# Fitting a nanobody to a HEAT repeat surface

The surface this nanobody covers is built from helices, with hydrophobic side chains lying among polar and charged ones. It belongs to a HEAT repeat domain-containing protein from Chloroflexota. Nothing here was tested at the bench: the structures and all changes in binding come from computation.

Target sequence: MRDPLEIWLQRLRDPDSATRRQAIRQIELIGDTRALGALASLFALDPDLEIRKLAQSVGKAIYQAAERRRANERLAAPPSDPRLKRS

Starting nanobody: QVQLVESGGGLVQAGDSLRVSCAGSGFNISIFSVGWFRQAPGKEREFVASINVFGDTKYADSVRGRFTISRDNAESMMYLQMNSLKPEDTAVYYCAARDFLSPRGYSSSSYEYWGQGTQVTVSS

Folding the sequences together gives this model.
């Protein structure tokens, strides 16, 4: 069974802009940082201005959400104190 | 061969504006995060501003509200518009690039490619 993200990543290369738009929307719903490289490429290089704008918006959202998770993980990290784990 | 070349530095008076530019060649700047750093005499190089591949910007507190970073991917150019300049802004300004998205845009160690620098001097 193929990873659903891989299906949508392939459709980002479709010659039809409506198909590329749908793929970006599905990538947005998945929210996986593995899509960031492809979204950056669409923002930089897609011939359709609306596709570039959508790729930028979705790429920002996924990147900023990942930044928030990384920041929260640092705040929640247990201290190096030997008392950290008590079982 | 990746090259970054800064231009647009000069001598200005306090309160003036100045725009420095960075031209990239030998790579697709559009897939790079880019930033500006500066180094005053006798000081370590410090972060000024960055813009990632999606256009998100970050600024050092000392320049927030006065400086604006931008990029033009079609022309392979990056810009730093510096308004309300102060003598404390006097430094060599460097542009820098990295080819991956990174949350560490503040650290000079995360940037792989550097320009030679352009001098900005702000007299009182």
């Amino acid at each position: 069974m193929r990873d659903p993200l891989e299906i949508w990543l392939q459709r980002l290369r479709d010659p039809d802009s409506a198909t590329r738009r749908q793929a970006i929307r599905q990538i947005e719903l998945i929210g996986d940082t593995r899509a960031l490289g492809a979204l950056a490429s669409l923002f930089a290089l897609d011939p359709d201005l609306e596709i570039r704008k959508l790729a930028q918006s979705v790429g920002k959202a996924i990147y900023q959400a990942a930044e928030r998770r990384r920041a929260n993980e640092r705040l929640a990290a247990p201290p190096s104190d030997p008392r950290l784990k008590r079982s | 061969q990746v090259q970054l070349v800064e231009s647009g530095g000069g001598l200005v008076q306090a309160g003036d504006s100045l725009r420095v530019s960075c031209a990239g060649s030998g790579f697709n700047i559009s897939i790079f995060s880019v930033g500006w750093f500066r180094q005053a005499p006798g000081k370590e190089r410090e972060f000024v501003a960055s813009i990632n591949v999606f256009g998100d910007t970050k600024y050092a507190d000392s320049v927030r509200g006065r400086f604006t970073i931008s990029r033009d991917n079609a022309e392979s150019m990056m810009y730093l518009q510096m308004n309300s300049l102060k003598p404390e802004d006097t430094a060599v300004y460097y542009c820098a690039a990295r080819d991956f998205l990174s949350p560490r845009g503040y650290s000079s160690s995360s940037y792989e490619y550097w320009g030679q620098g352009t001098q900005v001097t702000v007299s009182s």

Residues are numbered sequentially along each chain, without an antibody numbering scheme. Each design edits the current lead, initially the starting nanobody, and is compared with it.

## CDR2 against the helices

What happens when F54I puts a branched side chain in the binder's CDR2 loop and S102T adds a methyl group in CDR3?

Prediction: Binding weakens. In the lead, F54 lies against target L36, L39, A40, Q56, G59 and K60, and its backbone hydrogen-bonds to Q56. S102 has no lasting contact. The variant cannot be placed reliably; losing the ring is a plausible cause, but the edits are not separated.

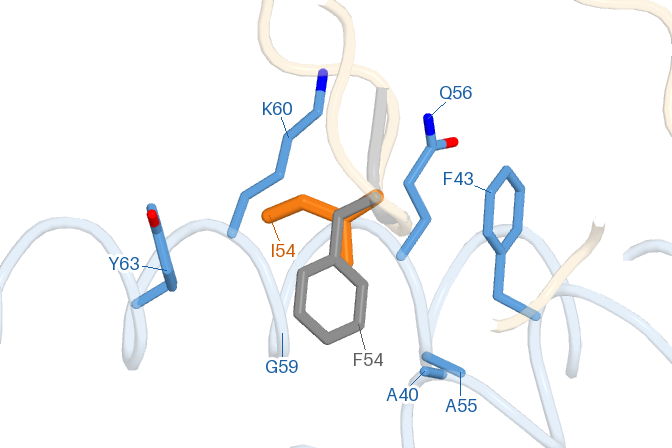
F54I near target A40, F43, Q56 and K60, with the old side chain gray, the new one orange and target residues blue. Each close-up shows one of several predicted models, with close polar atoms joined by dashes; the description keeps to bonds found in a majority of the models.

What about F54Y, which keeps the ring and adds a hydroxyl?

Prediction: The calculation disfavors it. No dependable complex emerges, so the explanation is an inference: the largely nonpolar site around target L36, L39 and A40 may lack room or a partner for the hydroxyl.

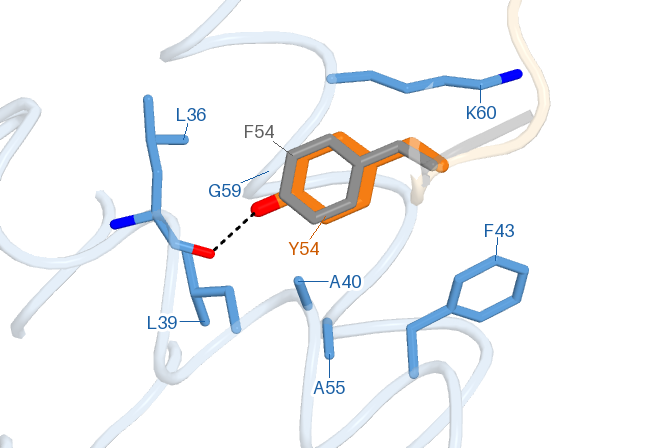
F54Y beside target L36, L39, A40 and F43.

How does D56G, which removes a CDR2 side chain, compare?

Prediction: Binding is about the same. Binder D56 rests on target K60 and hydrogen-bonds to Q64, whereas glycine only grazes K60. Binder N52 gains contact with target Y63, which may compensate. The edit is not kept.

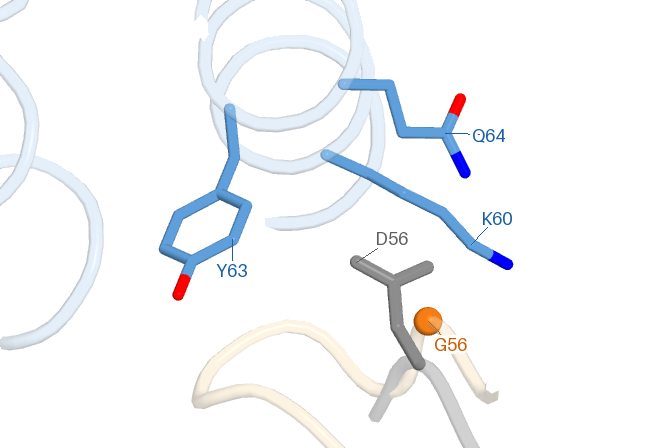
D56G with target K60, Y63 and Q64.

Can a small amide stand in for the ring, as in F54N?

Prediction: This is a poorer predicted binder, and its position on the target is uncertain. Asparagine probably cannot cover the hydrophobic surface that phenylalanine does.

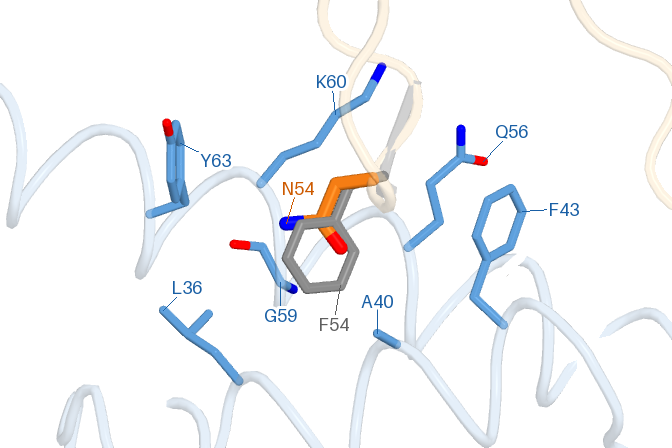
F54N near target L36, A40, Q56 and K60.

Suppose F54G and D56F move the phenylalanine along the loop?

Prediction: The modelled interface deteriorates, with no trustworthy arrangement of the chains. The pair removes the ring from target L39 and A40 and the acid from beside K60 and Q64. Either change could contribute.

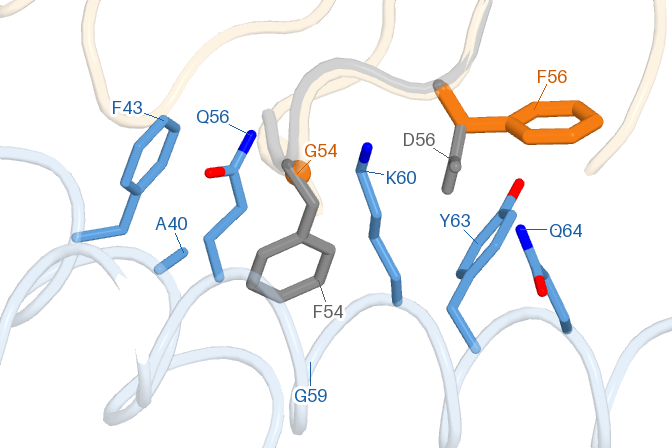
F54G and D56F near target A40, G59, K60 and Q64.

## Around the three loops

Does P103D, trading a CDR3 proline for an acid, make a difference?

Prediction: The calculation is indifferent. Neither residue stays in contact with the target. Binder I31 newly meets target A44, without evident benefit, and the lead stands.

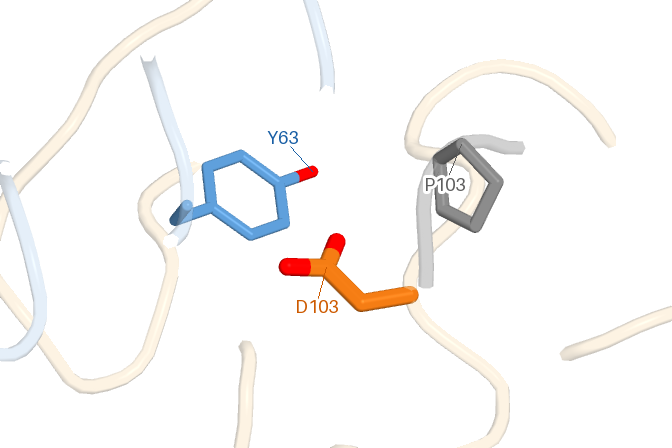
P103D with target Y63.

How do N28A in CDR1 and N52Y in CDR2 fare together?

Prediction: Binding changes little. Alanine gives up a faint contact with target L45, while tyrosine settles against target Y63, which asparagine only brushed. Binder F54 also reaches target F43, and binder N73 meets A44. The added contacts bring no net gain, and neither edit is retained.

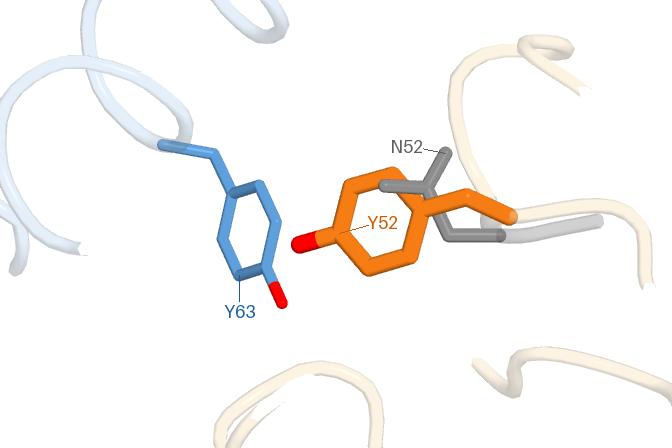
N52Y beside target Y63.

What follows from D56Q, a longer, uncharged side chain?

Prediction: The design is level with the lead, which stays. Glutamine lies against target K60 and Q64 without aspartate's hydrogen bond. As with glycine, this suggests that both the charge and the bond are dispensable.

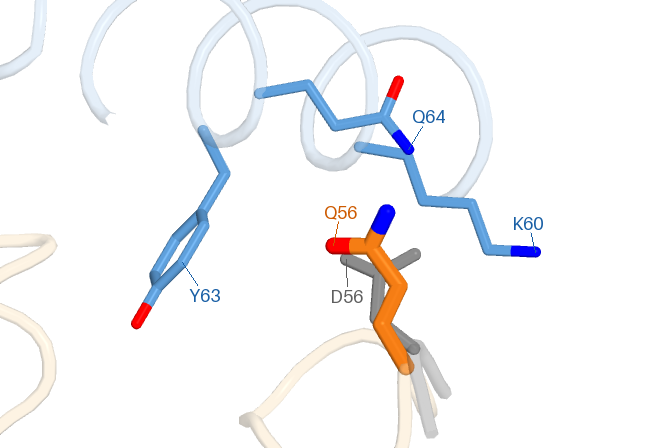
D56Q with target K60, Y63 and Q64.

And I31T, which makes CDR1 more polar?

Prediction: The edit is computed to be neutral and is set aside. Neither isoleucine nor threonine engages the target consistently, so there is apparently little to lose.

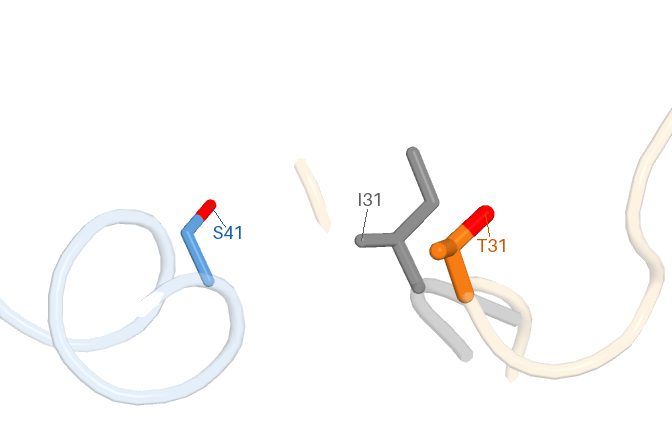
I31T near target S41.

What does a large aromatic do in D56W?

Prediction: Binding weakens, and the nanobody no longer has a well-defined placement. Since glycine and glutamine are tolerated, the likely trouble is fitting a bulky indole beside target K60 and Q64, more than losing the acid.

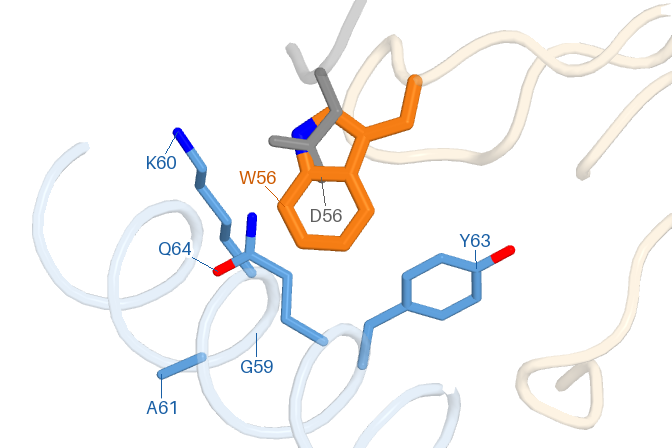
D56W near target K60, Y63 and Q64.

What if F54H supplies a different ring while S102A removes a hydroxyl?

Prediction: The pair is computed to be unfavorable, and its contacts cannot be read with confidence. Histidine is smaller and more polar than phenylalanine and may suit the patch at target L36 less well, though S102A cannot be excluded.

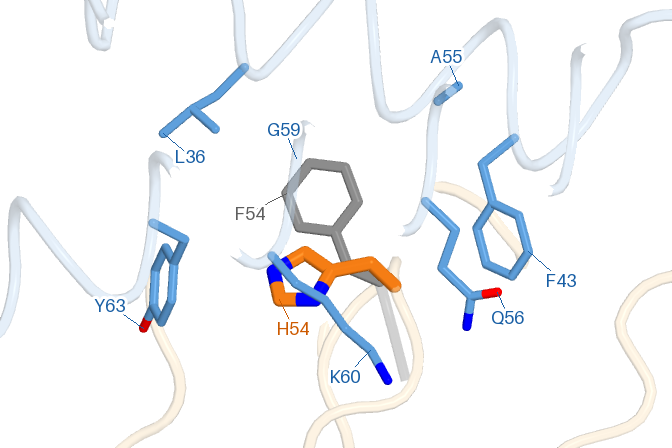
F54H near target L36, F43, G59 and K60.

How does S102D, a new charge in CDR3, perform alone?

Prediction: The modelled interface is no better or worse. The nanobody shifts, but aspartate, like serine, forms no persistent contact with the target. The starting nanobody remains the lead.

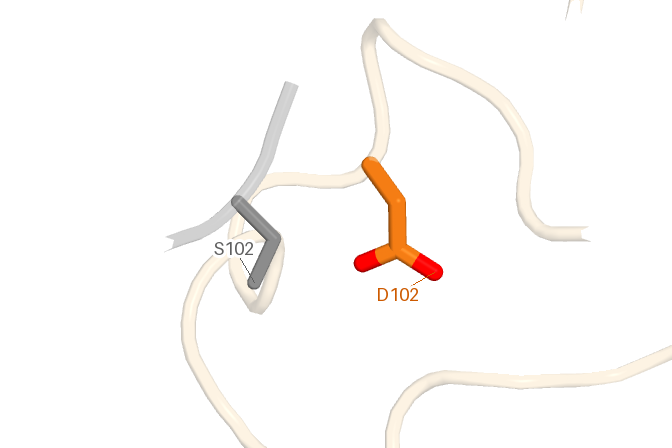
S102D, with no target residue close enough to be drawn.

## Across the helical face

What comes of G55F, which gives a CDR2 glycine a ring?

Prediction: The edit is predicted to strengthen binding. Glycine only skims target Q56 and K60; phenylalanine instead lies against target F43 as the nanobody repositions. Pairing these aromatic side chains probably buries more hydrophobic surface. This design becomes the current lead.

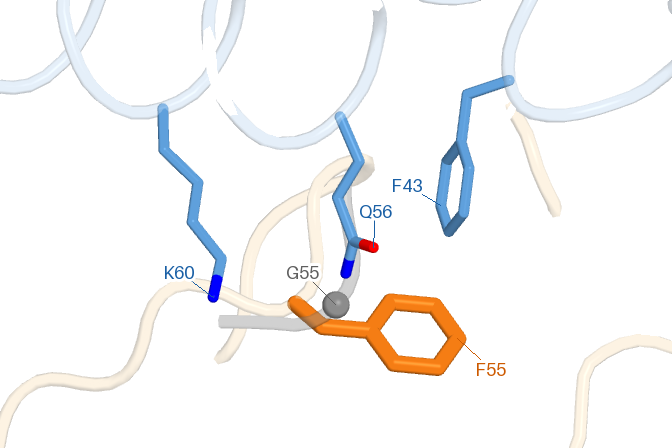
G55F with target F43, Q56 and K60.

With G55F in place, what do S107F and S109D in CDR3 do?

Prediction: This is a much better predicted binder. Neither serine had a regular target contact. F107 now nestles among target T33, L36, Y63, A66, E67 and R70, where a ring can meet both hydrophobic groups and the carbon stretches of charged side chains. D109 stays clear of the target.

The nanobody shifts again. Binder Y106 meets target L36 and hydrogen-bonds to the backbone of G37, and binder S30 reaches A44, while binder R98 loses a hydrogen bond to Y63. The contacts point to F107 as the main contributor, but neither edit is tried alone. Both are carried into the new lead.

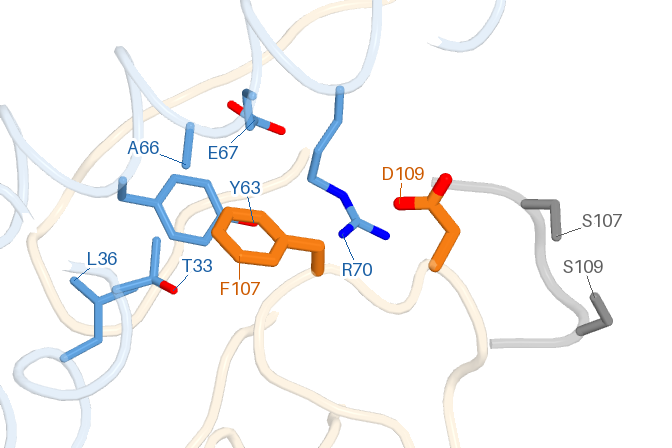
S107F and S109D, with target T33, L36, Y63, A66, E67 and R70.

What is the effect of two tryptophans, S30W in CDR1 and F54W in CDR2?

Prediction: The modelled interface deteriorates sharply. W30 extends serine's contact with target A44 to A40, S41 and L45. W54 keeps phenylalanine's partners and backbone hydrogen bond and adds target F43 and Y63. Binder D56 loses its packing against Q64 but also escapes a like charge at E67. These contacts do not explain so large a drop. Crowding is possible, though neither tryptophan can be singled out, and both are dropped.

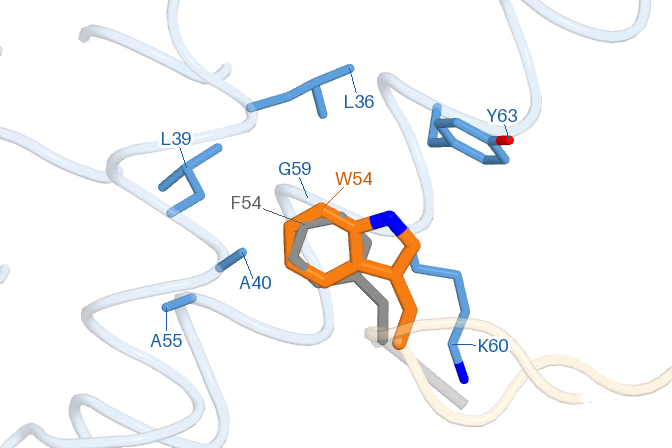
F54W among target L36, L39, A40, G59 and Y63.

How does F55D, an acid in place of a CDR2 ring, compare?

Prediction: The calculation strongly disfavors it. Aspartate still touches target F43, but a carboxylate is a poor partner for that nonpolar ring. Binder S30 loses target A44, binder F100 loses A40, and binder Y106 loses its hydrogen bond to G37, suggesting that position 55 helps seat the other loops. The lead keeps F55.

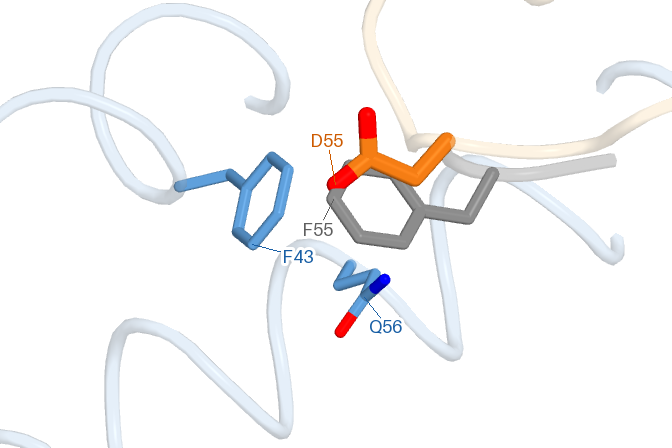
F55D beside target F43 and Q56.

## The whole interface

The best design carries G55F, S107F and S109D. It is a far better predicted binder than the start, and its interface is modelled with confidence.

Final nanobody: QVQLVESGGGLVQAGDSLRVSCAGSGFNISIFSVGWFRQAPGKEREFVASINVFFDTKYADSVRGRFTISRDNAESMMYLQMNSLKPEDTAVYYCAARDFLSPRGYFSDSYEYWGQGTQVTVSS

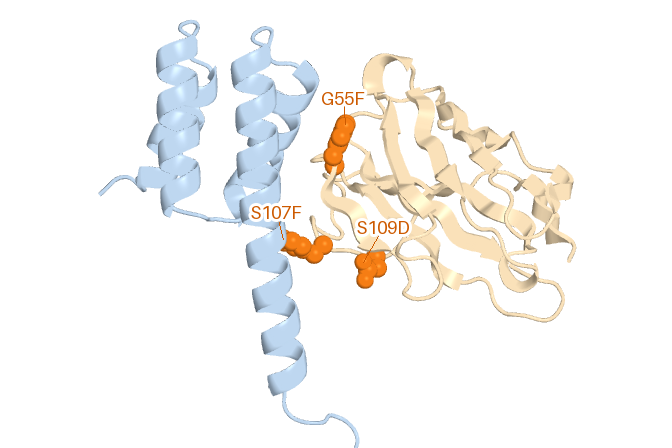
The final complex, with the target pale blue, the binder pale orange and side chains that differ from the start as orange spheres.

The predictions favor phenylalanine at binder position 54, over target L36, L39, A40 and G59, and at 55, against target F43. They also favor the CDR3 pair that places F107 between target L36, Y63 and R70. Binder V53, F100, L101 and Y106 add packing around target L36, G37 and A40, although their roles are not tested by edits.

Polar contacts complete the model: binder F54 and Y106 hydrogen-bond to target Q56 and G37, D56 bonds to Q64 despite sitting near the like-charged E67, and binder K58 forms a salt bridge with E67. In the starting nanobody, position 56 accepts glycine or glutamine, and the single edits at 31, 102 and 103 matter little.

The calculations argue against an acid at 55, tryptophan at 56 and paired tryptophans at 30 and 54. Every design that replaces F54 is disfavored, even with tyrosine. This target appears to want well-fitted nonpolar rings on its hydrophobic patches, and extra contact alone is no guarantee of stronger predicted binding.